# Side-chain substitutions in a minibinder against a von Willebrand factor type A protein

The target, a von Willebrand factor type A protein from Acidobacteriota (possibly a single domain of it): MLANPALERLTKNPMPRIALFILACAVFVSAQENPSQPPQQPPAGKPIPNHTVPKPPNAGQKSTDDQPSTTFKVSVKLVNVYTTVVDQHGAPVGNLTKDDFSITEDGNPEKIALFQRESELPLSIVIAIDASGSTKKDLKLETDSAKRFARDILRPQDRLSVYAFSETVEEIVPFTSDLRRIDRGISEIIAGSATAMYDTIFLASKALMKHDGRKVMVLITDGGDTFSSTSYEQAARAATQSETLLYSIIVVPVANSAGRDTGGEHALIQISQDTGGKHYYATDMGSLDVAFKQISDELRTQYLIGYYPSRRLASSDFRRIDLQLAPGVANRNLLQVRHRVGYYTSPLE

The starting 88-residue minibinder: MEPKEHLFLSEVLVKDENGEEIPLDILVLLLAKNDEEVDRKMIDFLFDTHPEIMEKYGDYGNLSFTFRQITEDQIDPDVEYEAFLFDN

Co-folded model of the target and the binder:
């Protein structure tokens, strides 16, 4: 395929926001060597400044003593923030515009460079089903509901994978858009005994990291972890670094708080919140189907908000994102905005 | 104490399909109080002036710029500077 050289002659109409002094220079203002360069076009993409360089006003005008000045290099990369807005009843709000949002990174305002309602990018989903001994009675309920969710959410461009976990983490169905494979795989899940929940979050996050677009994990469990070699911190970091939205559905055999202050349930709530997802409680088929429906509705109504950080990516290990609604948004106090809490700048792990 | 502004020279770079860095001949002179302000001014400049470069290279992590502090006598009058970011 031929490179398209015409693209290198893009227009260059700079619009200075800072009293920029940019001039198109035809090679000299007196570009006397009129090139023969024919411009079928204008100089591609670059305004040519006036031959006269303006004097900078008094900028540290005395030369600093002695410097060999240090050269710094700054990488520019888009940060994507998948965003859910819900009203006081939990219903997604999809009619907001770019001007309805503001974003800061570590307290520093950033300009929104990309804004889309309802992402067109493929959705990659892992459904992770707790098949431990403590959930054996609920396994049919979990699997039947997961099948319905898969049918409801999956578009031809989307991919869904099924994990089952007990003392081990098993990829029951690799990423596919084939609903028959998904249904059959879910039906073949067999109960085990222990619960490797953090290992599941870690491994599914790493699998999702290989995909572009929106990445989602829906984890169905009773909230315990009894067998993982992965720590909470490792699982949480993997979910964040993969840009995975974690939705957790906590199947509760008892509706009261007795015996429910385990670290595993609180960990799921925290990871779900930190990724921009949400947790749900389910006690029966009806509440489980409601949770899945709410997840599906949210995923169809998200915003993609992107910005280029104005600070160097290597200047800190973790950067906090705060995305807020503008003061003029109707019923602002009744709306909830969810998004990931931040991202790591360290590229390797 | 009020931080003074310093003069910086910045150059925009991209990585091609082979991973090689290529200067785009976009040279910018700017005043800034510190490195953070340089970063902000250069990002704003690229966003406002070269959105197509931001889209083509920035979305994929293939866009960068360098900067270094210079003195006024280091400005080369024969160089074509694309921009002068001397105001806030």
């Amino acid at each position: 395929m031929l490179a398209n050289p015409a693209l290198e002659r893009l227009t260059k109409n700079p619009m200075p926001r800072i009293a920029l002094f940019i001039l198109a220079c035809a090679v000299f203002v007196s570009a006397q060597e009129n090139p023969s360069q024919p411009p079928q076009q204008p100089p591609a993409g670059k305004p040519i400044p006036n031959h006269t360089v303006p004097k900078p006003p008094n900028a540290g005008q005395k030369s600093t003593d002695d410097q060999p000045s240090t050269t710094f290099k700054v990488s520019v990369k888009l940060v994507n923030v998948y965003t859910t807005v819900v009203d006081q009843h939990g219903a997604p709000v999809g009619n907001l515009t770019k001007d309805d949002f503001s974003i800061t990174e570590d307290g520093n305002p950033e300009k929104i460079a990309l804004f889309q309602r309802e992402s067109e990018l493929p959705l990659s989903i892992v459904i992770a089903i707790d098949a431990s001994g403590s959930t054996k009675k609920d396994l049919k309920l979990e699997t039947d509901s997961a099948k319905r969710f898969a049918r409801d959410i999956l578009r031809p461009q989307d991919r869904l994978s099924v994990y089952a976990f007990s003392e081990t983490v098993e990829e029951i169905v690799p990423f596919t858009s084939d609903l028959r494979r998904i249904d059959r795989g879910i039906s073949e899940i067999i109960a085990g005994s222990a619960t490797a929940m953090y290992d599941t979050i870690f491994l599914a996050s790493k699998a999702l990291m290989k995909h572009d677009g929106r990445k989602v994990m829906v984890l169905i469990t009773d909230g315990g972890d009894t067998f993982s070699s992965t720590s909470y911190e490792q699982a949480a970091r993997a979910a964040t670094q993969s840009e995975t939205l974690l939705y957790s559905i906590i199947v509760v055999p008892v509706a009261n708080s007795a015996g429910r202050d385990t670290g595993g349930e609180h960990a799921l709530i925290q990871i779900s919140q930190d990724t921009g997802g949400k947790h749900y409680y389910a006690t029966d088929m009806g509440s489980l189907d409601v949770a899945f429906k709410q997840i599906s509705d949210e995923l169809r109504t998200q915003y993609l908000i992107g910005y280029y950080p104005s600070r160097r990516l290597a200047s800190s290990d973790f950067r906090r994102i705060d995305l807020q609604l503008a003061p003029g948004v109707a019923n602002r106090n009744l709306l909830q905005v969810r998004h990931r809490v931040g991202y790591y700048t360290s590229p390797l792990e | 104490m009020e931080p003074k502004e310093h003069l910086f020279l910045s150059e925009v770079l991209v990585k091609d399909e082979n991973g090689e860095e290529i200067p785009l001949d976009i040279l910018v002179l700017l005043l800034a109080k510190n490195d953070e302000e340089v970063d902000r001014k250069m990002i704003d400049f690229l966003f406002d002036t070269h959105p197509e470069i931001m889209e083509k290279y920035g979305d994929y992590g293939n866009l960068s710029f360098t900067f270094r502090q210079i003195t006024e006598d280091q400005i080369d009058p024969d160089v074509e500077y694309e921009a002068f970011l001397f105001d806030n």

The site centered on the target strand F72–S75. The binder's fourth strand paired with it, forming backbone hydrogen bonds to target F72, V74 and V76. The binder's first helix lay against target K111, A113 and S310–R312, its second helix reached target L78 and Y308, and other binder residues met a proline-rich target loop around P56.

All structures and binding changes here were computed, not measured, and reflect how a structure prediction model rated each variant's interface.

## 1. L24Y + G58Q

Binder loop residue L24 had no consistent target contact, while G58, in the second helix, shared a backbone hydrogen bond with target L78. The modelled interaction became weaker than that of the starting design. The variant could not be placed reliably. Glutamine may fit poorly where glycine allowed a close approach, but neither substitution was tested alone.

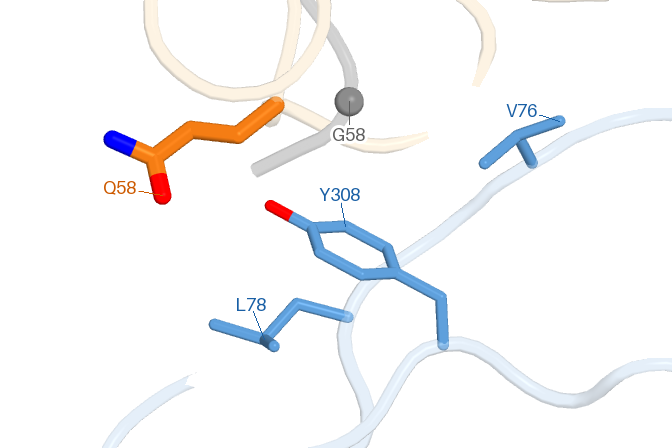
G58Q laid onto the earlier pose near target V76, L78 and Y308, with the old residue gray, the new one orange and target residues blue. Only one of the repeated predictions is pictured each time, with dashes for its possible hydrogen bonds; the text follows the consensus of the predictions, so the two can differ.

## 2. F65Y + R68K

In the binder's fourth strand, F65 touched target V74 and V76, and R68 touched target T71. Predicted binding was essentially unchanged, so the starting design stayed. Both new residues kept those contacts in a shifted pose, although binder D39 lost touch with target V74. Conserving the ring and the positive charge probably made the pair tolerable.

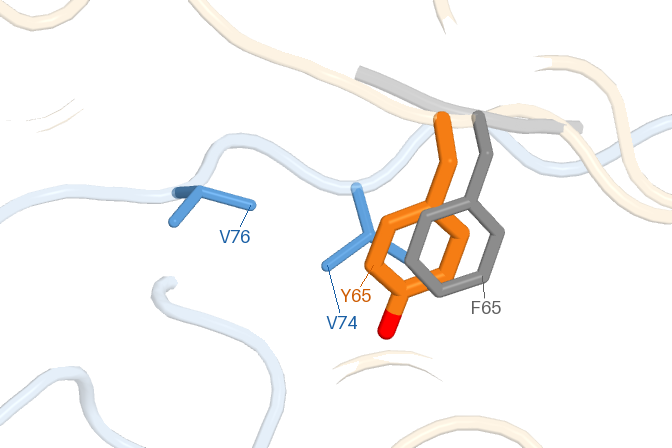
F65Y beside target V74 and V76.

## 3. L63F

Binder L63, also in the fourth strand, rested against target V76 and hydrogen-bonded to its backbone. Phenylalanine was predicted to impair binding severely. No dependable pose emerged, but a plausible explanation is that the larger, rigid ring crowded the paired strands.

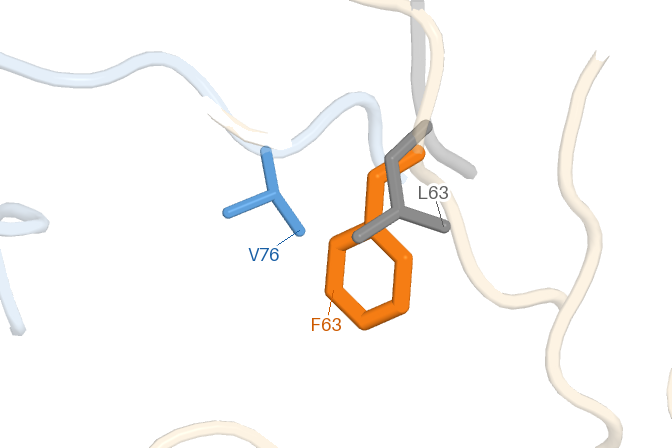
L63F beside target V76.

## 4. M54I + L63W

Binder M54, in the second helix, contacted target Y308 and joined L63 in covering target V76. The modelled interaction was much weaker, and the binder's placement became uncertain. Tryptophan's bulk fits the crowding suggested by L63F, though M54I may have contributed.

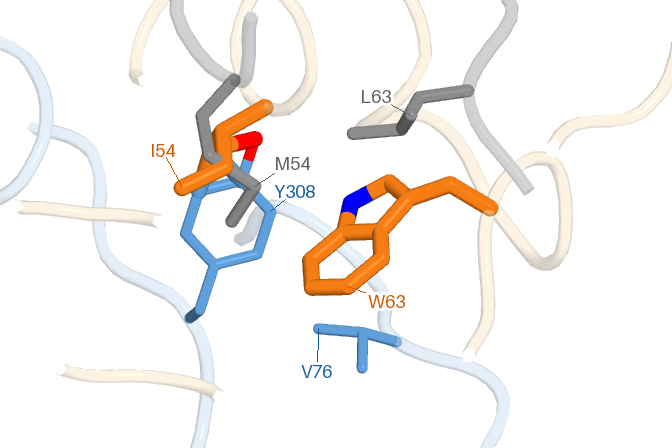
M54I + L63W near target V76 and Y308.

## 5. I26E + F65I

I26, in the binder's third strand, made no regular target contact, whereas F65 covered target V74 and V76. Predicted binding fell sharply, leaving no trustworthy pose. Isoleucine may cover the valines less well than a ring, or glutamate may disturb the binder's own fold.

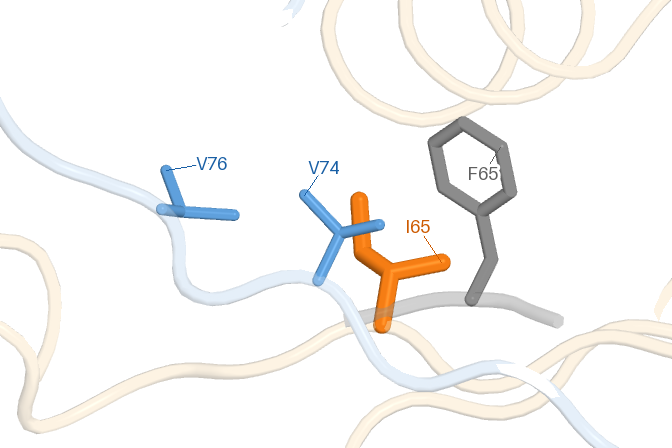
F65I beside target V74 and V76.

## 6. F65Y

This design changed only binder F65, the ring over target V74 and V76. The modelled interaction held about level, and the substitution was not kept. Tyrosine preserved both contacts and the backbone hydrogen bond to V74 in a different pose, suggesting that its hydroxyl was accommodated but added little.

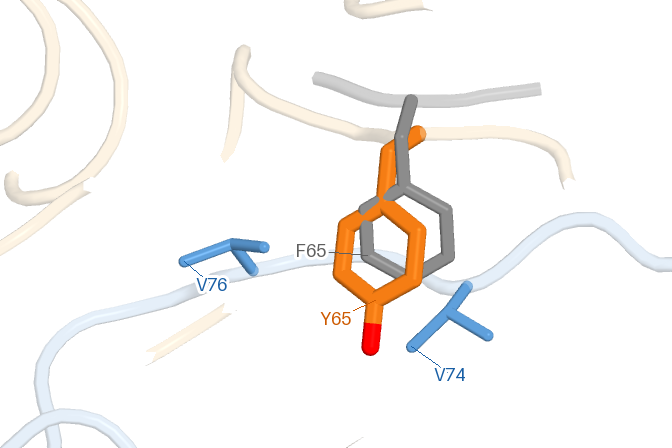
F65Y with target V74 and V76.

## 7. D39H

Binder D39, in the first helix, touched target V74 and formed both a salt bridge with target R312 and a hydrogen bond to its backbone. Histidine was predicted to improve binding, making this the best design so far. In a shifted pose, H39 kept the V74 contact but lost both links to R312. The contacts do not explain the gain, although exposed salt bridges often contribute little because water competes for both charges.

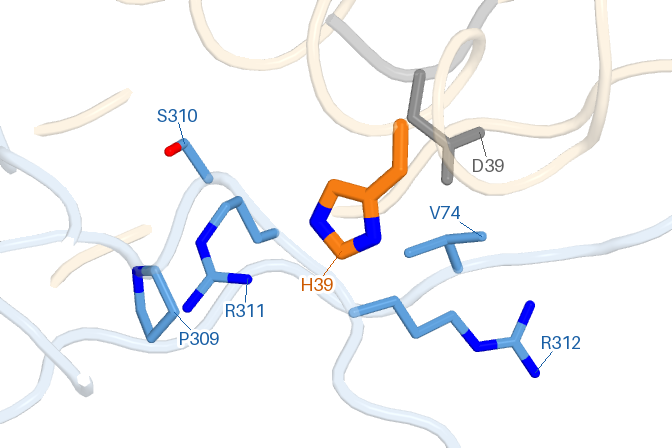
D39H near target V74 and P309–R312.

## 8. D25E + F65E

In the D39H design, the backbone of binder loop residue D25 hydrogen-bonded to target R17, and F65 still covered target V74 and V76. The pair greatly weakened the modelled interaction, and no reliable arrangement was found. A charge against two valines is the likelier cause, since burying a carboxylate is costly, but D25E cannot be excluded.

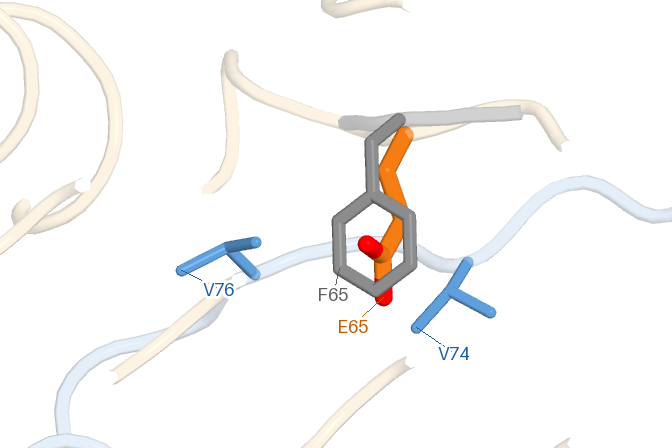
F65E laid onto the earlier pose beside target V74 and V76.

## 9. I43P

From the binder's first helix, I43 contacted target V76 and S310. A large loss of predicted binding followed, with the binder's position unresolved. Proline lacks the backbone hydrogen-bond donor that a helix uses, so it probably distorted this one while also removing hydrophobic surface.

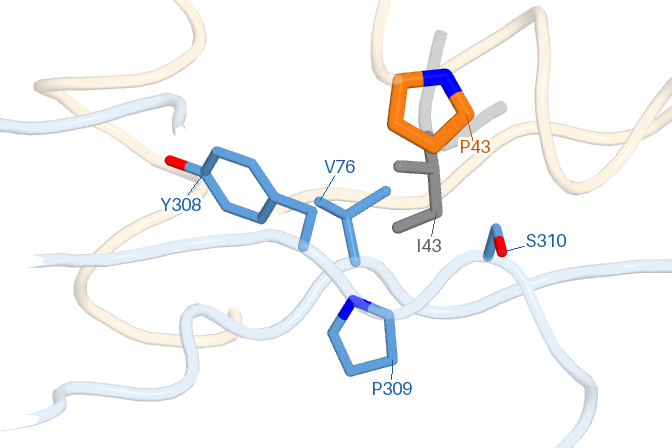
I43P near target V76 and Y308–S310.

## 10. E21D + F65M

E21, in the binder's second strand, lay along target K73 and formed a salt bridge with it, while F65 met target V74 and V76. Together the substitutions were predicted to impair binding. In a different pose, D21 kept only the salt bridge, and M65 retained both valine contacts. The shorter acid or the more flexible methionine may have fitted less snugly.

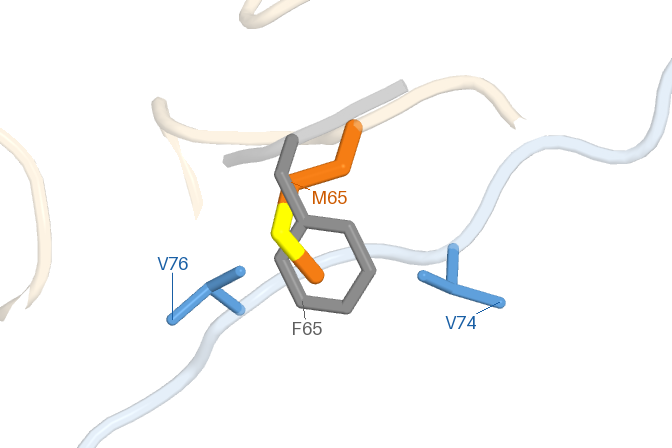
F65M beside target V74 and V76.

## 11. L7V

L7, in the binder's first strand, leaned on target P56. Predicted binding hardly moved, and leucine stayed. The shorter valine had no stable target contact. As the pose shifted, binder L31 lost target P57 and binder F47 lost target I112, while binder H39 gained a hydrogen bond to the backbone of target R312, perhaps compensating.

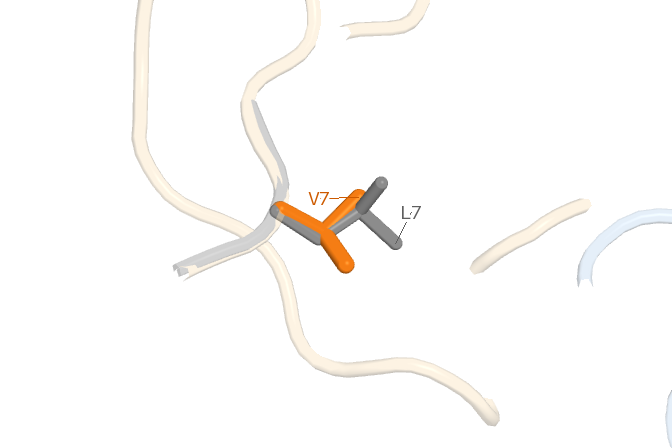
L7V, with the old binder laid onto the new pose.

## 12. E5L + E80D

Both positions lie in binder loops, where E5 grazed target P57 and N58, and E80 contacted target H51. The modelled interaction became far weaker, with no credible placement. These modest contacts do not account for so large a loss.

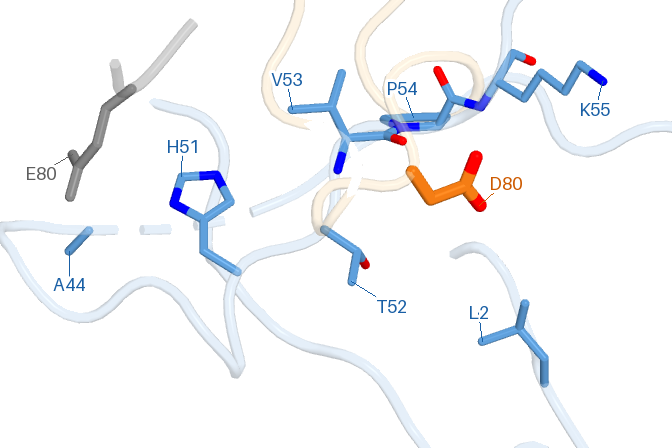
E80D laid onto the earlier pose near target H51–K55.

## 13. T49S + F67L

Binder T49, in the first helix, had no lasting target contact. F67, in the fourth strand, touched target F72 and V74. This pair was predicted to impair binding greatly. In a different pose, S49 remained off the interface, and L67 kept its contact and backbone hydrogen bond with F72 but lost V74. Leucine may be too small to span both, though its effect was not isolated.

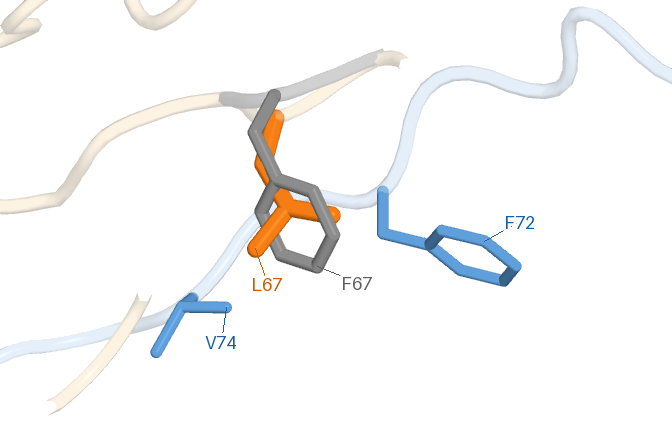
F67L near target F72 and V74, with the old binder laid onto the new pose.

## 14. F65Y + P77E

Binder F65 covered target V74 and V76, and binder loop residue P77 brushed target I48. The modelled interaction grew stronger, and both substitutions joined D39H in the best design so far. The pose shifted, with Y65 keeping the valine contacts, E77 lightly touching target V53, and binder D59 losing its hydrogen bond to target Y308. F65Y alone had been neutral before D39H, so the gain may reflect P77E or the combination. The contacts offer no clear reason.

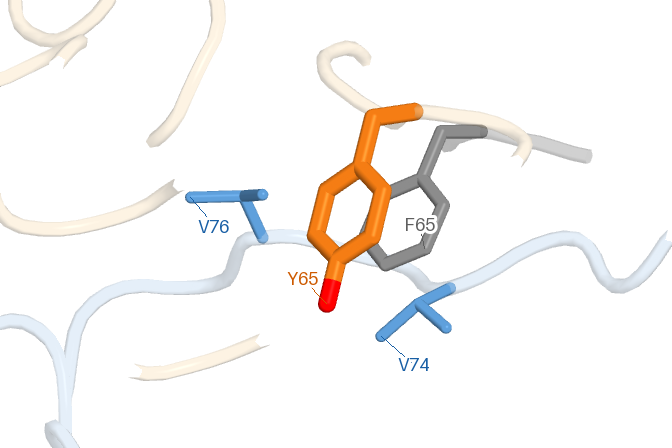
F65Y next to target V74 and V76.

## 15. I43M

In the best design so far, binder I43 touched target V76 and Y308. Methionine weakened the modelled interaction and was not kept. In a shifted pose it contacted only V76, which binder Y65 no longer touched. Compact, branched isoleucine may organize this hydrophobic cluster better than a flexible chain.

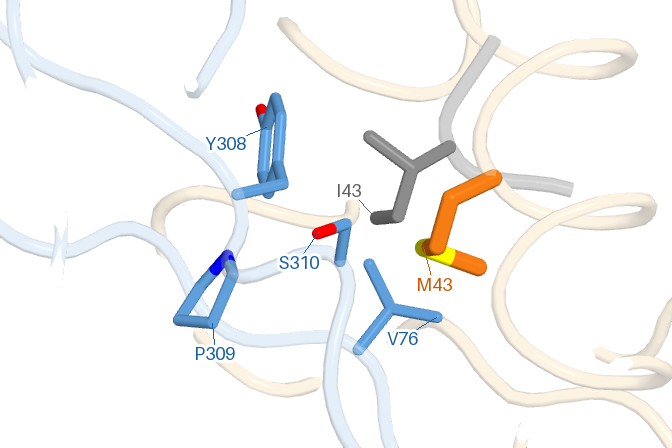
I43M near target V76 and Y308–S310.

## 16. I22E + D59K

I22, in the binder's second strand, skimmed target P38, and D59, in the second helix, rested on target L78. The pair was predicted to improve binding and was kept. After a shift in pose, E22 had no persistent target contact, while K59 retained L78 and hydrogen-bonded through its backbone to target Y308. The helix may have settled more favorably, but neither substitution can be credited alone.

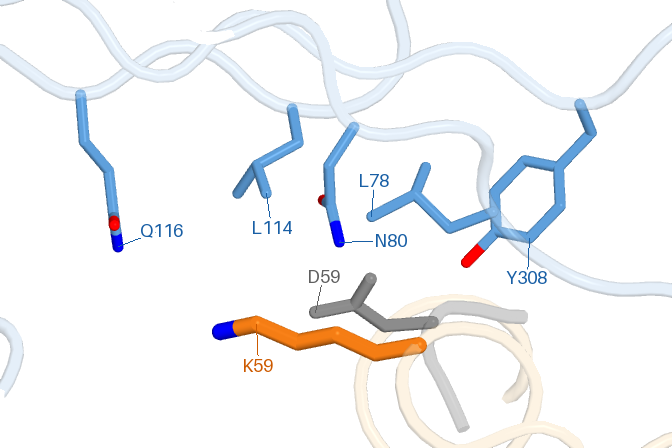
D59K near target L78, N80, L114, Q116 and Y308.

## The best design overall

Design 16 carried I22E + D39H + D59K + F65Y + P77E, and its modelled interaction was far stronger than that of the starting design.

Its sequence: MEPKEHLFLSEVLVKDENGEEEPLDILVLLLAKNDEEVHRKMIDFLFDTHPEIMEKYGKYGNLSYTFRQITEDQIDEDVEYEAFLFDN

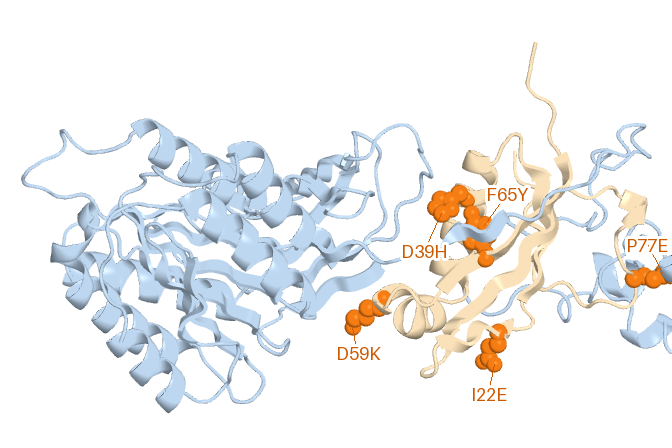
The final complex, with the target pale blue, the binder pale orange and the substituted side chains as orange spheres.

## What this target wants from a binder

The predictions favor a binder strand that pairs with target F72, V74 and V76 and covers their hydrophobic side chains. That means leucine at binder position 63, phenylalanine or tyrosine at 65 and probably phenylalanine at 67, supported by isoleucine at 43.

Around this core, histidine was preferred to aspartate at binder position 39, which ended up against target P309–R312. The best design also kept salt bridges from binder E21, D35 and D44 to target K73, R312 and K111, respectively, and backbone hydrogen bonds from its second helix to target L78 and Y308. Binder E22, K59 and E77 were favored only as parts of pairs.

The predictions argue against an aromatic ring at binder position 63 and against proline or methionine at 43. Less directly, paired substitutions warn against giving up the rings at 65 and 67 or the glycine at 58.